# Minibinder mutations against RNA polymerase sigma24 factor

The target, RNA polymerase sigma24 factor: MEQLAKRAISGDEQAILSLLEHYEETLYRTAYAYLRNEQDALDAMQELAYRAFKKIHQVKEPAYINTWLVRVLINICLDIKKKRVEYVPDYAEPSYEQKTDFEILDMISGLSEQEQQVIFLKYVEQRTNKEIASVQNIPEGTVKSRVHHALKKLKLLFGQGGTD

The starting 87-residue minibinder: RKFRERFLSPEKAQKLAEIFGRLMLDIFKEAAEDSGDDGGGSGYSSSEEEFLELAEEFFEKFPRFRKYFPEDFSFEEFAREILRRAQ

A model of the two together, with the target as the first chain:
């Protein structure tokens, strides 16, 4: 992996493609978690590939390549959300065989978007609070606070679900 | 042809169970930390019962997640295993 990342940073186009393919599943899950729309998530993946070919040489540490890809993807997702005209996206079921990951998004839908995003990154993507802070470009203390509040809110939401 | 092999693969079902178990455990830990009470040793037995109740309420609210677990699944065994891993 490290040699592949070094080659990609050096501009080797096959290495860039191989990195994107290696991380494709994780990157797509993240895009869908942000966008909740299959076509928008696929569009984000295409834009990510384009930006990687143009800008991956800016990465200074090969070990940071996954974090860099996820940060770029999140920025793309935020740009796509910003361009949406203020209507609720059509609910869309994923066409992938990864419905288990998307079912957890339904479970946490009572949380704010920021809370859902940190819970997804922490539990589905299994990232540490430090890694989440890095990919979202926010202080680690903010991540910790959001996780804390999200878990407390989920407990309340689950406890109330036993009543009609 | 009673093979209902449309269920999730064993690998995907195991991943979902691990995600769910870790999430439930952390929800339970956050509740226990907020209680913060050091005052009664018997509270730990209550804590196990509270976790079992939370898990049961979750499966009642989201019954579609039960299909990812074996039919001989025991909430009690699951909750105890999660609590055991937390230590």

All structures and binding effects described here are computed predictions, not measurements.

The site combines hydrophobic target residues, including M107, L151, L154 and F158, with polar neighbours. In the starting model, binder helix 2 runs from target Y123 and V124 to the helix bearing H148 and K155. Binder helix 3 and the following loop cover target M107 and F158, while helix 4 meets target E103, D106 and M107. Each candidate is compared with the working design, the best so far.

## K12R/M24L

With K12R/M24L, predicted binding comes out about equal to that of the starting design. Binder K12 only grazes target E97, Q98 and T100, and arginine finds no lasting partner. Leucine at 24 rests against target F158 as methionine does, suggesting that either hydrophobic side chain serves. Binder F20 also gains contact with target I104. Neither mutation is kept.

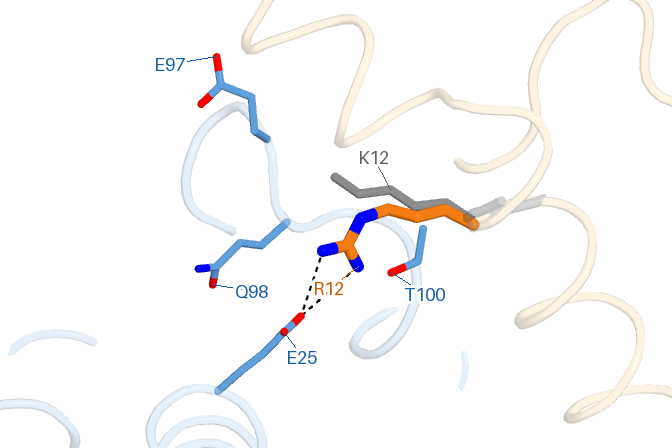
K12R near target E25, E97, Q98 and T100, with the old side chain gray, the new one orange and target residues blue. The close-ups each come from a single predicted structure, whose polar contacts are dashed; the text follows the consensus of the predictions, so the two can differ.

## A31V/K61L

For A31V/K61L, computed binding stays put. Valine preserves the contact of binder A31 with target K155, while leucine cannot make the hydrogen bond from binder K61 to the target L157 backbone. The binder shifts: F58 leaves target M107 and F158, but binder Y68 and F65 respectively reach them. Such exchanges may offset one another. The working design is unchanged.

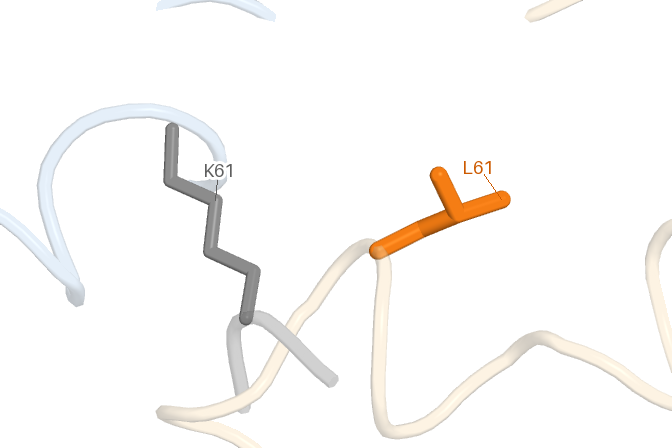
K61L, with the old binder laid onto the new pose and no target residue close enough to draw.

## I27L/F58R

The I27L/F58R candidate shows a predicted loss of binding relative to the working design and is dropped. Binder I27 normally sits among target L151, L154, K155 and F158, and binder F58 covers target M107 and F158. The candidate cannot be placed reliably, so its contacts are unknown. Burying arginine's charge is a plausible cost, but the altered branching at 27 could also matter.

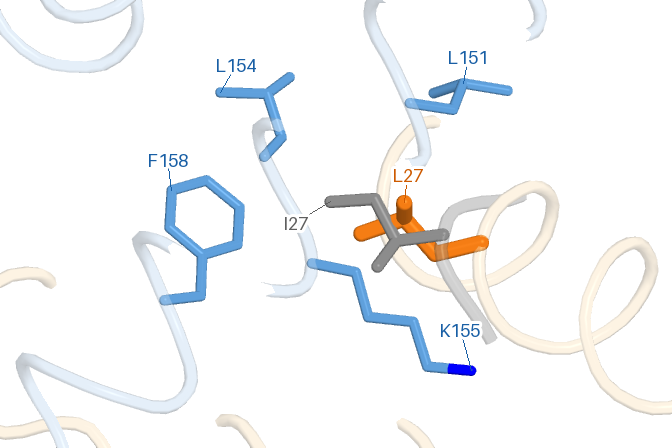
I27L with target L151, L154, K155 and F158.

## L16K

Applied to this binder, L16K is predicted to be neutral for binding. This helix 2 leucine has no stable target contact, whereas lysine reaches target D101 and hydrogen-bonds to its backbone. The bond may only repay the cost of desolvating and ordering a flexible side chain. L16 stays.

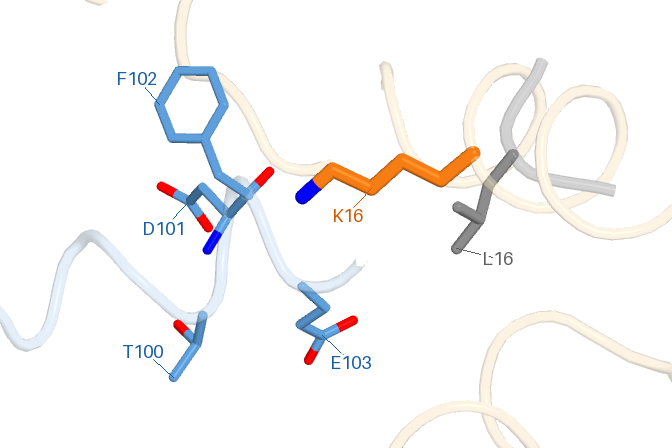
L16K with target T100, D101, F102 and E103.

## K15R/E56R

With K15R/E56R, modelled binding comes out stronger than for the working design. On binder helix 2, arginine remains near the like charge of target R29, as lysine does, but adds a salt bridge with target D101 and a hydrogen bond to the target V124 backbone. Its broad guanidinium group can serve several acceptors at once. Position 56, on helix 3, has no lasting target contact with either side chain. R15 is thus the likelier contributor, though the two are not separated. Both mutations enter the working design.

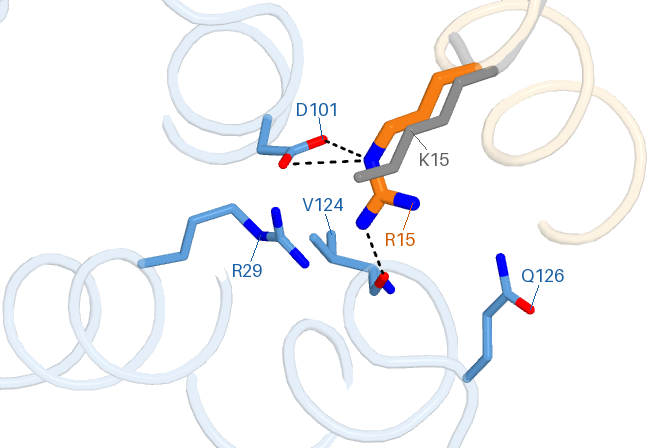
K15R with target R29, D101, V124 and Q126.

## E30Y/Y68H

For E30Y/Y68H, predicted binding holds level. Tyrosine at binder position 30 still lies against target H148 and L151 but gives up glutamate's hydrogen bond to H148. On helix 4, histidine reproduces both the packing and the hydrogen bond of Y68 with target E103, so a smaller polar ring appears adequate. Neither is adopted.

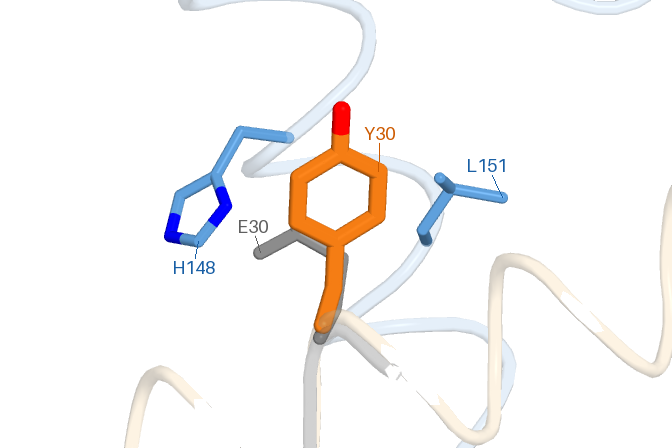
E30Y with target H148 and L151.

## K12W/D26Y

When binding is computed for K12W/D26Y, the result is a large loss, and the pair is discarded. In the working design, binder K12 touches target T100, while binder D26 hydrogen-bonds to target Y123 and lies against it and L151. The candidate has no dependable pose. An aromatic ring at 26 could break that bond and crowd the interface, although tryptophan at 12 may share the blame.

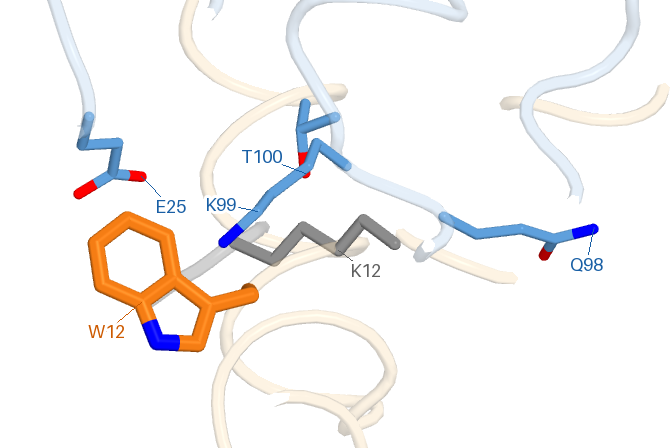
K12W laid onto the earlier design's pose, with target E25, Q98, K99 and T100.

## E50D/K67H

E50D/K67H is expected to be neutral for binding. Binder positions 50, on helix 3, and 67, on helix 4, make no persistent target contact before or after, which probably explains why a shorter acid and a less basic side chain matter little. The working design stands.

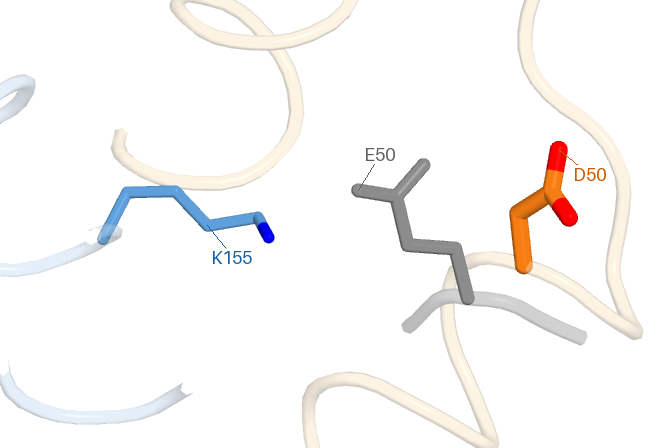
E50D with target K155.

## L54A/F62Y

With L54A/F62Y, predicted binding comes out weaker, so neither mutation is kept. Alanine removes the contact of binder L54, on helix 3, with target F158. In the binder loop, tyrosine at 62 keeps target F158 and adds a hydrogen bond to the L157 backbone, but leaves M107. Packing of binder E30 against target H148 and of binder F65 against target E103 also disappears. Looser packing overall may outweigh the new bond, but the cost cannot be assigned to one mutation.

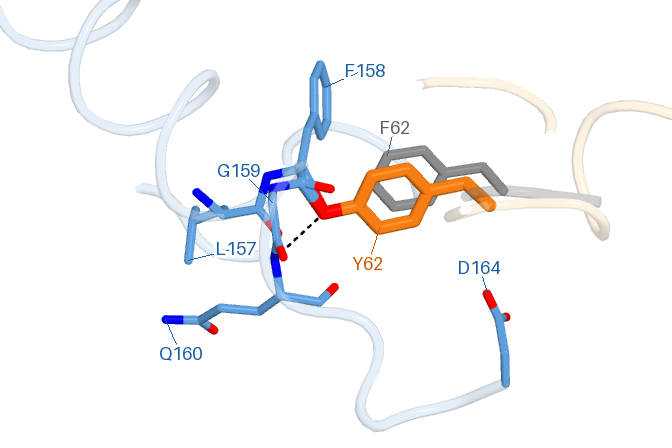
F62Y, with the old binder laid onto the new pose, beside target L157, F158, G159, Q160 and D164.

## K67R

For K67R, modelled binding is essentially unchanged. The swap preserves the charge on helix 4, and neither side chain settles against the target. Binder L54 loses touch with target F158 at no evident cost, suggesting that this contact alone matters little. K67 stays.

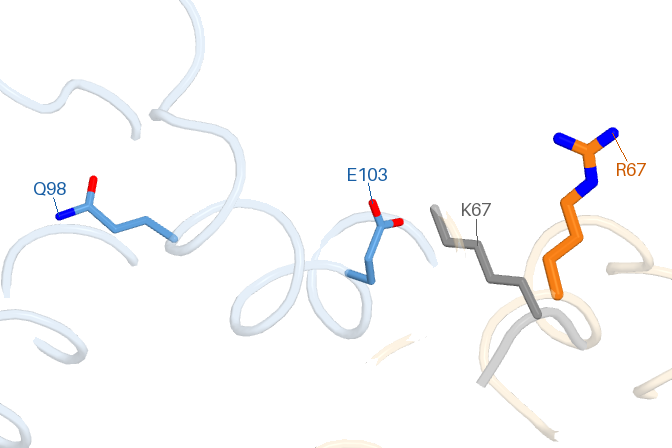
K67R with target Q98 and E103.

## K12E

Binding computed for K12E is on a par with the working design. Glutamate gives up the contact with target T100, and binder L54 again parts from target F158. Tolerance of a charge reversal suggests that position 12 contributes little in this pose. The mutation is not carried forward.

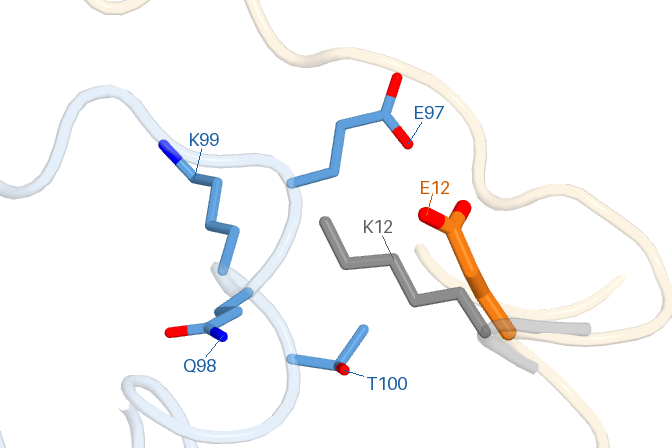
K12E with target E97, Q98, K99 and T100.

## E30L

Applied to the working design, E30L is predicted to be neutral. Leucine loses the hydrogen bond to target H148 but still touches it and L151, and also reaches K152. Binder D26 loses contact with target L151. Nonpolar packing at 30 may compensate for the missing bond. E30 is retained.

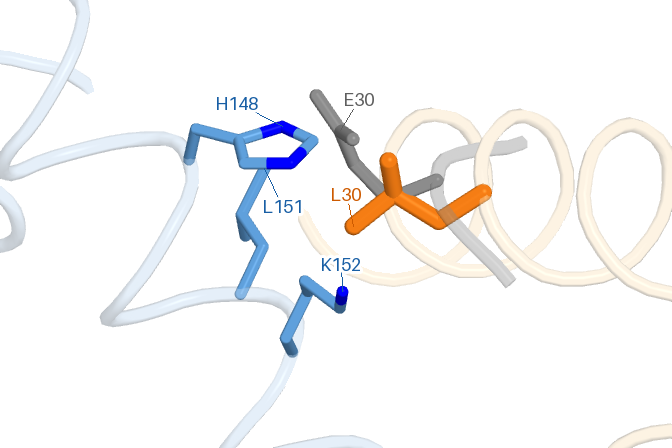
E30L with target H148, L151 and K152.

## I19Y/D26W

With I19Y/D26W, predicted binding comes out far weaker, and the candidate is rejected. Binder I19 normally fits against target I104, Y123 and V124, and binder D26 bonds to Y123. No trustworthy pose emerges with the two larger rings. Both candidates with an aromatic residue at 26 fare very poorly, which suggests limited room beside target Y123, but each carries a second bulky mutation.

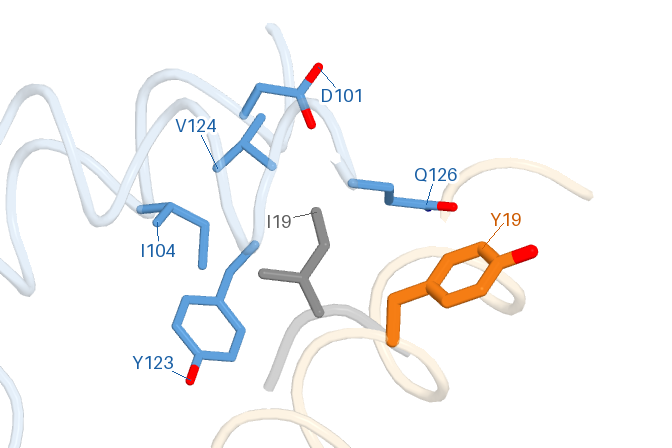
I19Y laid onto the earlier design's pose, with target D101, I104, Y123, V124 and Q126.

## L16I/F58L

For L16I/F58L, computed binding stays about the same. Binder L16 now touches target T100 and I104, and isoleucine keeps only T100. Leucine at 58 preserves contact with target M107 and F158, so hydrophobicity may matter more there than aromaticity. Binder R22 also comes near the like charge of target K122. Neither mutation is kept.

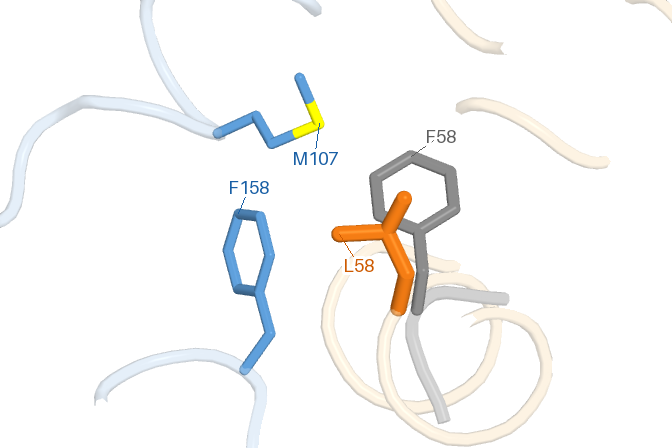
F58L with target M107 and F158.

## E30N/F62H

When binding is modelled for E30N/F62H, the result is a large gain over the working design. Asparagine at binder position 30 keeps glutamate's hydrogen bond to target H148 and its packing against H148 and L151, and adds a bond to the H148 backbone. Unlike a carboxylate, its amide can donate as well as accept. Histidine at 62 leaves target M107 but stays against F158 and bonds to its backbone.

The binder also repositions. Its L16, F20 and L23 gain target E103, F158 and I119 respectively, while its L23, D26 and F65 lose target M107, L151 and E103. Tyrosine at 62 also makes a backbone bond, in a weaker candidate, so the benefit may lie in how these compact side chains fit the new pose. Neither is tested alone, and both are carried forward.

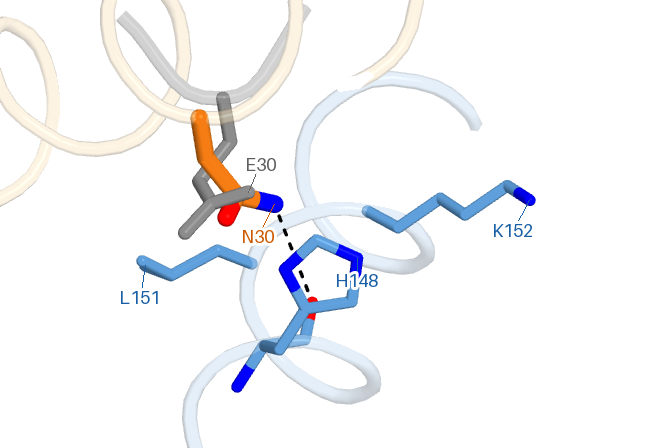
E30N with target H148, L151 and K152.

## K67R after E30N/F62H

In this background, K67R is again predicted to be neutral. Arginine only brushes target D106, apparently too lightly for the opposite charges to help, and binder R22 loses its packing against target Q126. Lysine remains.

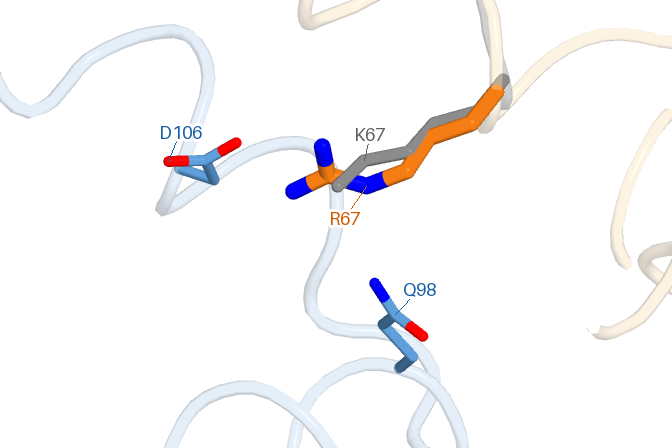
K67R with target Q98 and D106.

## E57G

With E57G, predicted binding comes out stronger, and the mutation joins the working design. Neither residue at this helix 3 position holds a target contact, and the only change elsewhere is that binder I19 leaves target Y123. The contacts do not explain the gain.

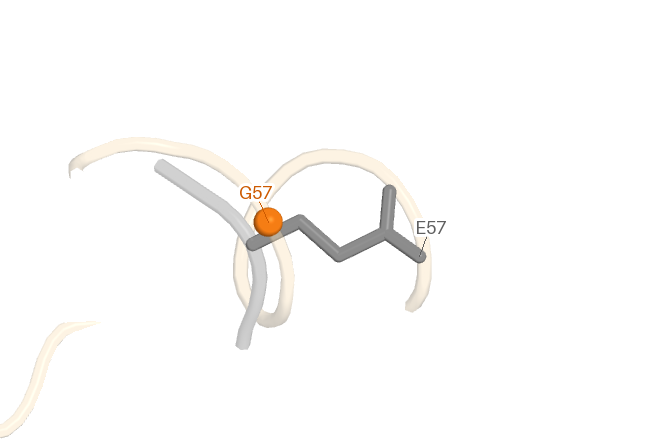
E57G, with no target residue close enough to draw.

## F65M

For F65M, computed binding drops sharply. On helix 4, methionine keeps phenylalanine's contact with target M107 and adds E103, but the binder moves. Its K12 loses a salt bridge with target E103, its L16 leaves that same residue, and its F20 leaves target F158. New contacts with target Y123 and the Q160 backbone do not make up the difference. The rigid ring probably supports the pose in a way that flexible methionine cannot. F65 stays.

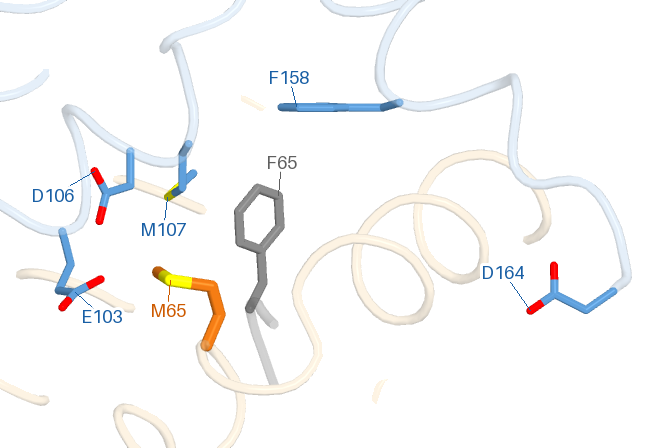
F65M with target E103, D106, M107, F158 and D164.

## K15R/E30N/E56R/E57G/F62H

The best design carries these five mutations. It has a confidently modelled interface and is predicted to bind far better than the start.

Its sequence: RKFRERFLSPEKAQRLAEIFGRLMLDIFKNAAEDSGDDGGGSGYSSSEEEFLELARGFFEKHPRFRKYFPEDFSFEEFAREILRRAQ

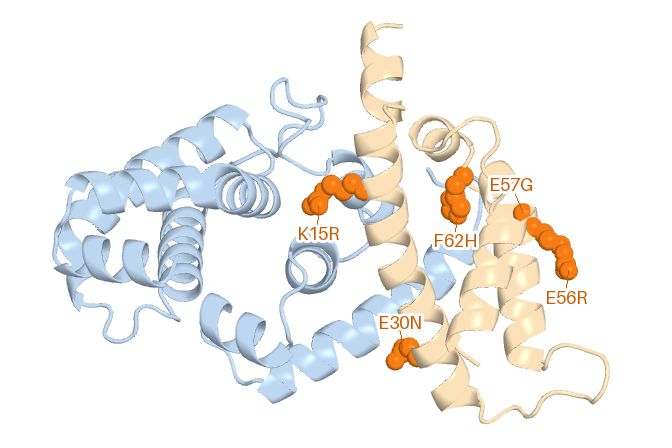
The whole final complex, with the target pale blue, the binder pale orange and side chains that differ from the start as orange spheres.

The predictions favor a hydrophobic centre over target M107 and F158, supplied by binder F20, M24, L54, F58, F65 and F69. The case for phenylalanine at 65 is the clearest, while leucine appears acceptable at 24 and 58. Binder I19, L23 and I27 extend this surface across target I104, V124, Y123, L151 and L154.

Around the centre, they favor polar groups that reach the target's backbone or acidic side chains: binder N30 at target H148, binder H62 at the backbone of target L157, F158 and Q160, and binder R15 at target D101. Each arrives in a pair of mutations, so its individual share is uncertain. Binder D26 is worth keeping small and able to bond to target Y123, and G57 helps for reasons unknown. Binder position 67 tolerates the changes tried, as do 12 and 50 for modest swaps in earlier designs, though these two form salt bridges in the final model.

The predictions argue against methionine at binder position 65 and, with less certainty about the individual mutations, against large rings at 26 (tried with K12W or I19Y), a charge at 58 (tried with I27L), and the L54A/F62Y pair.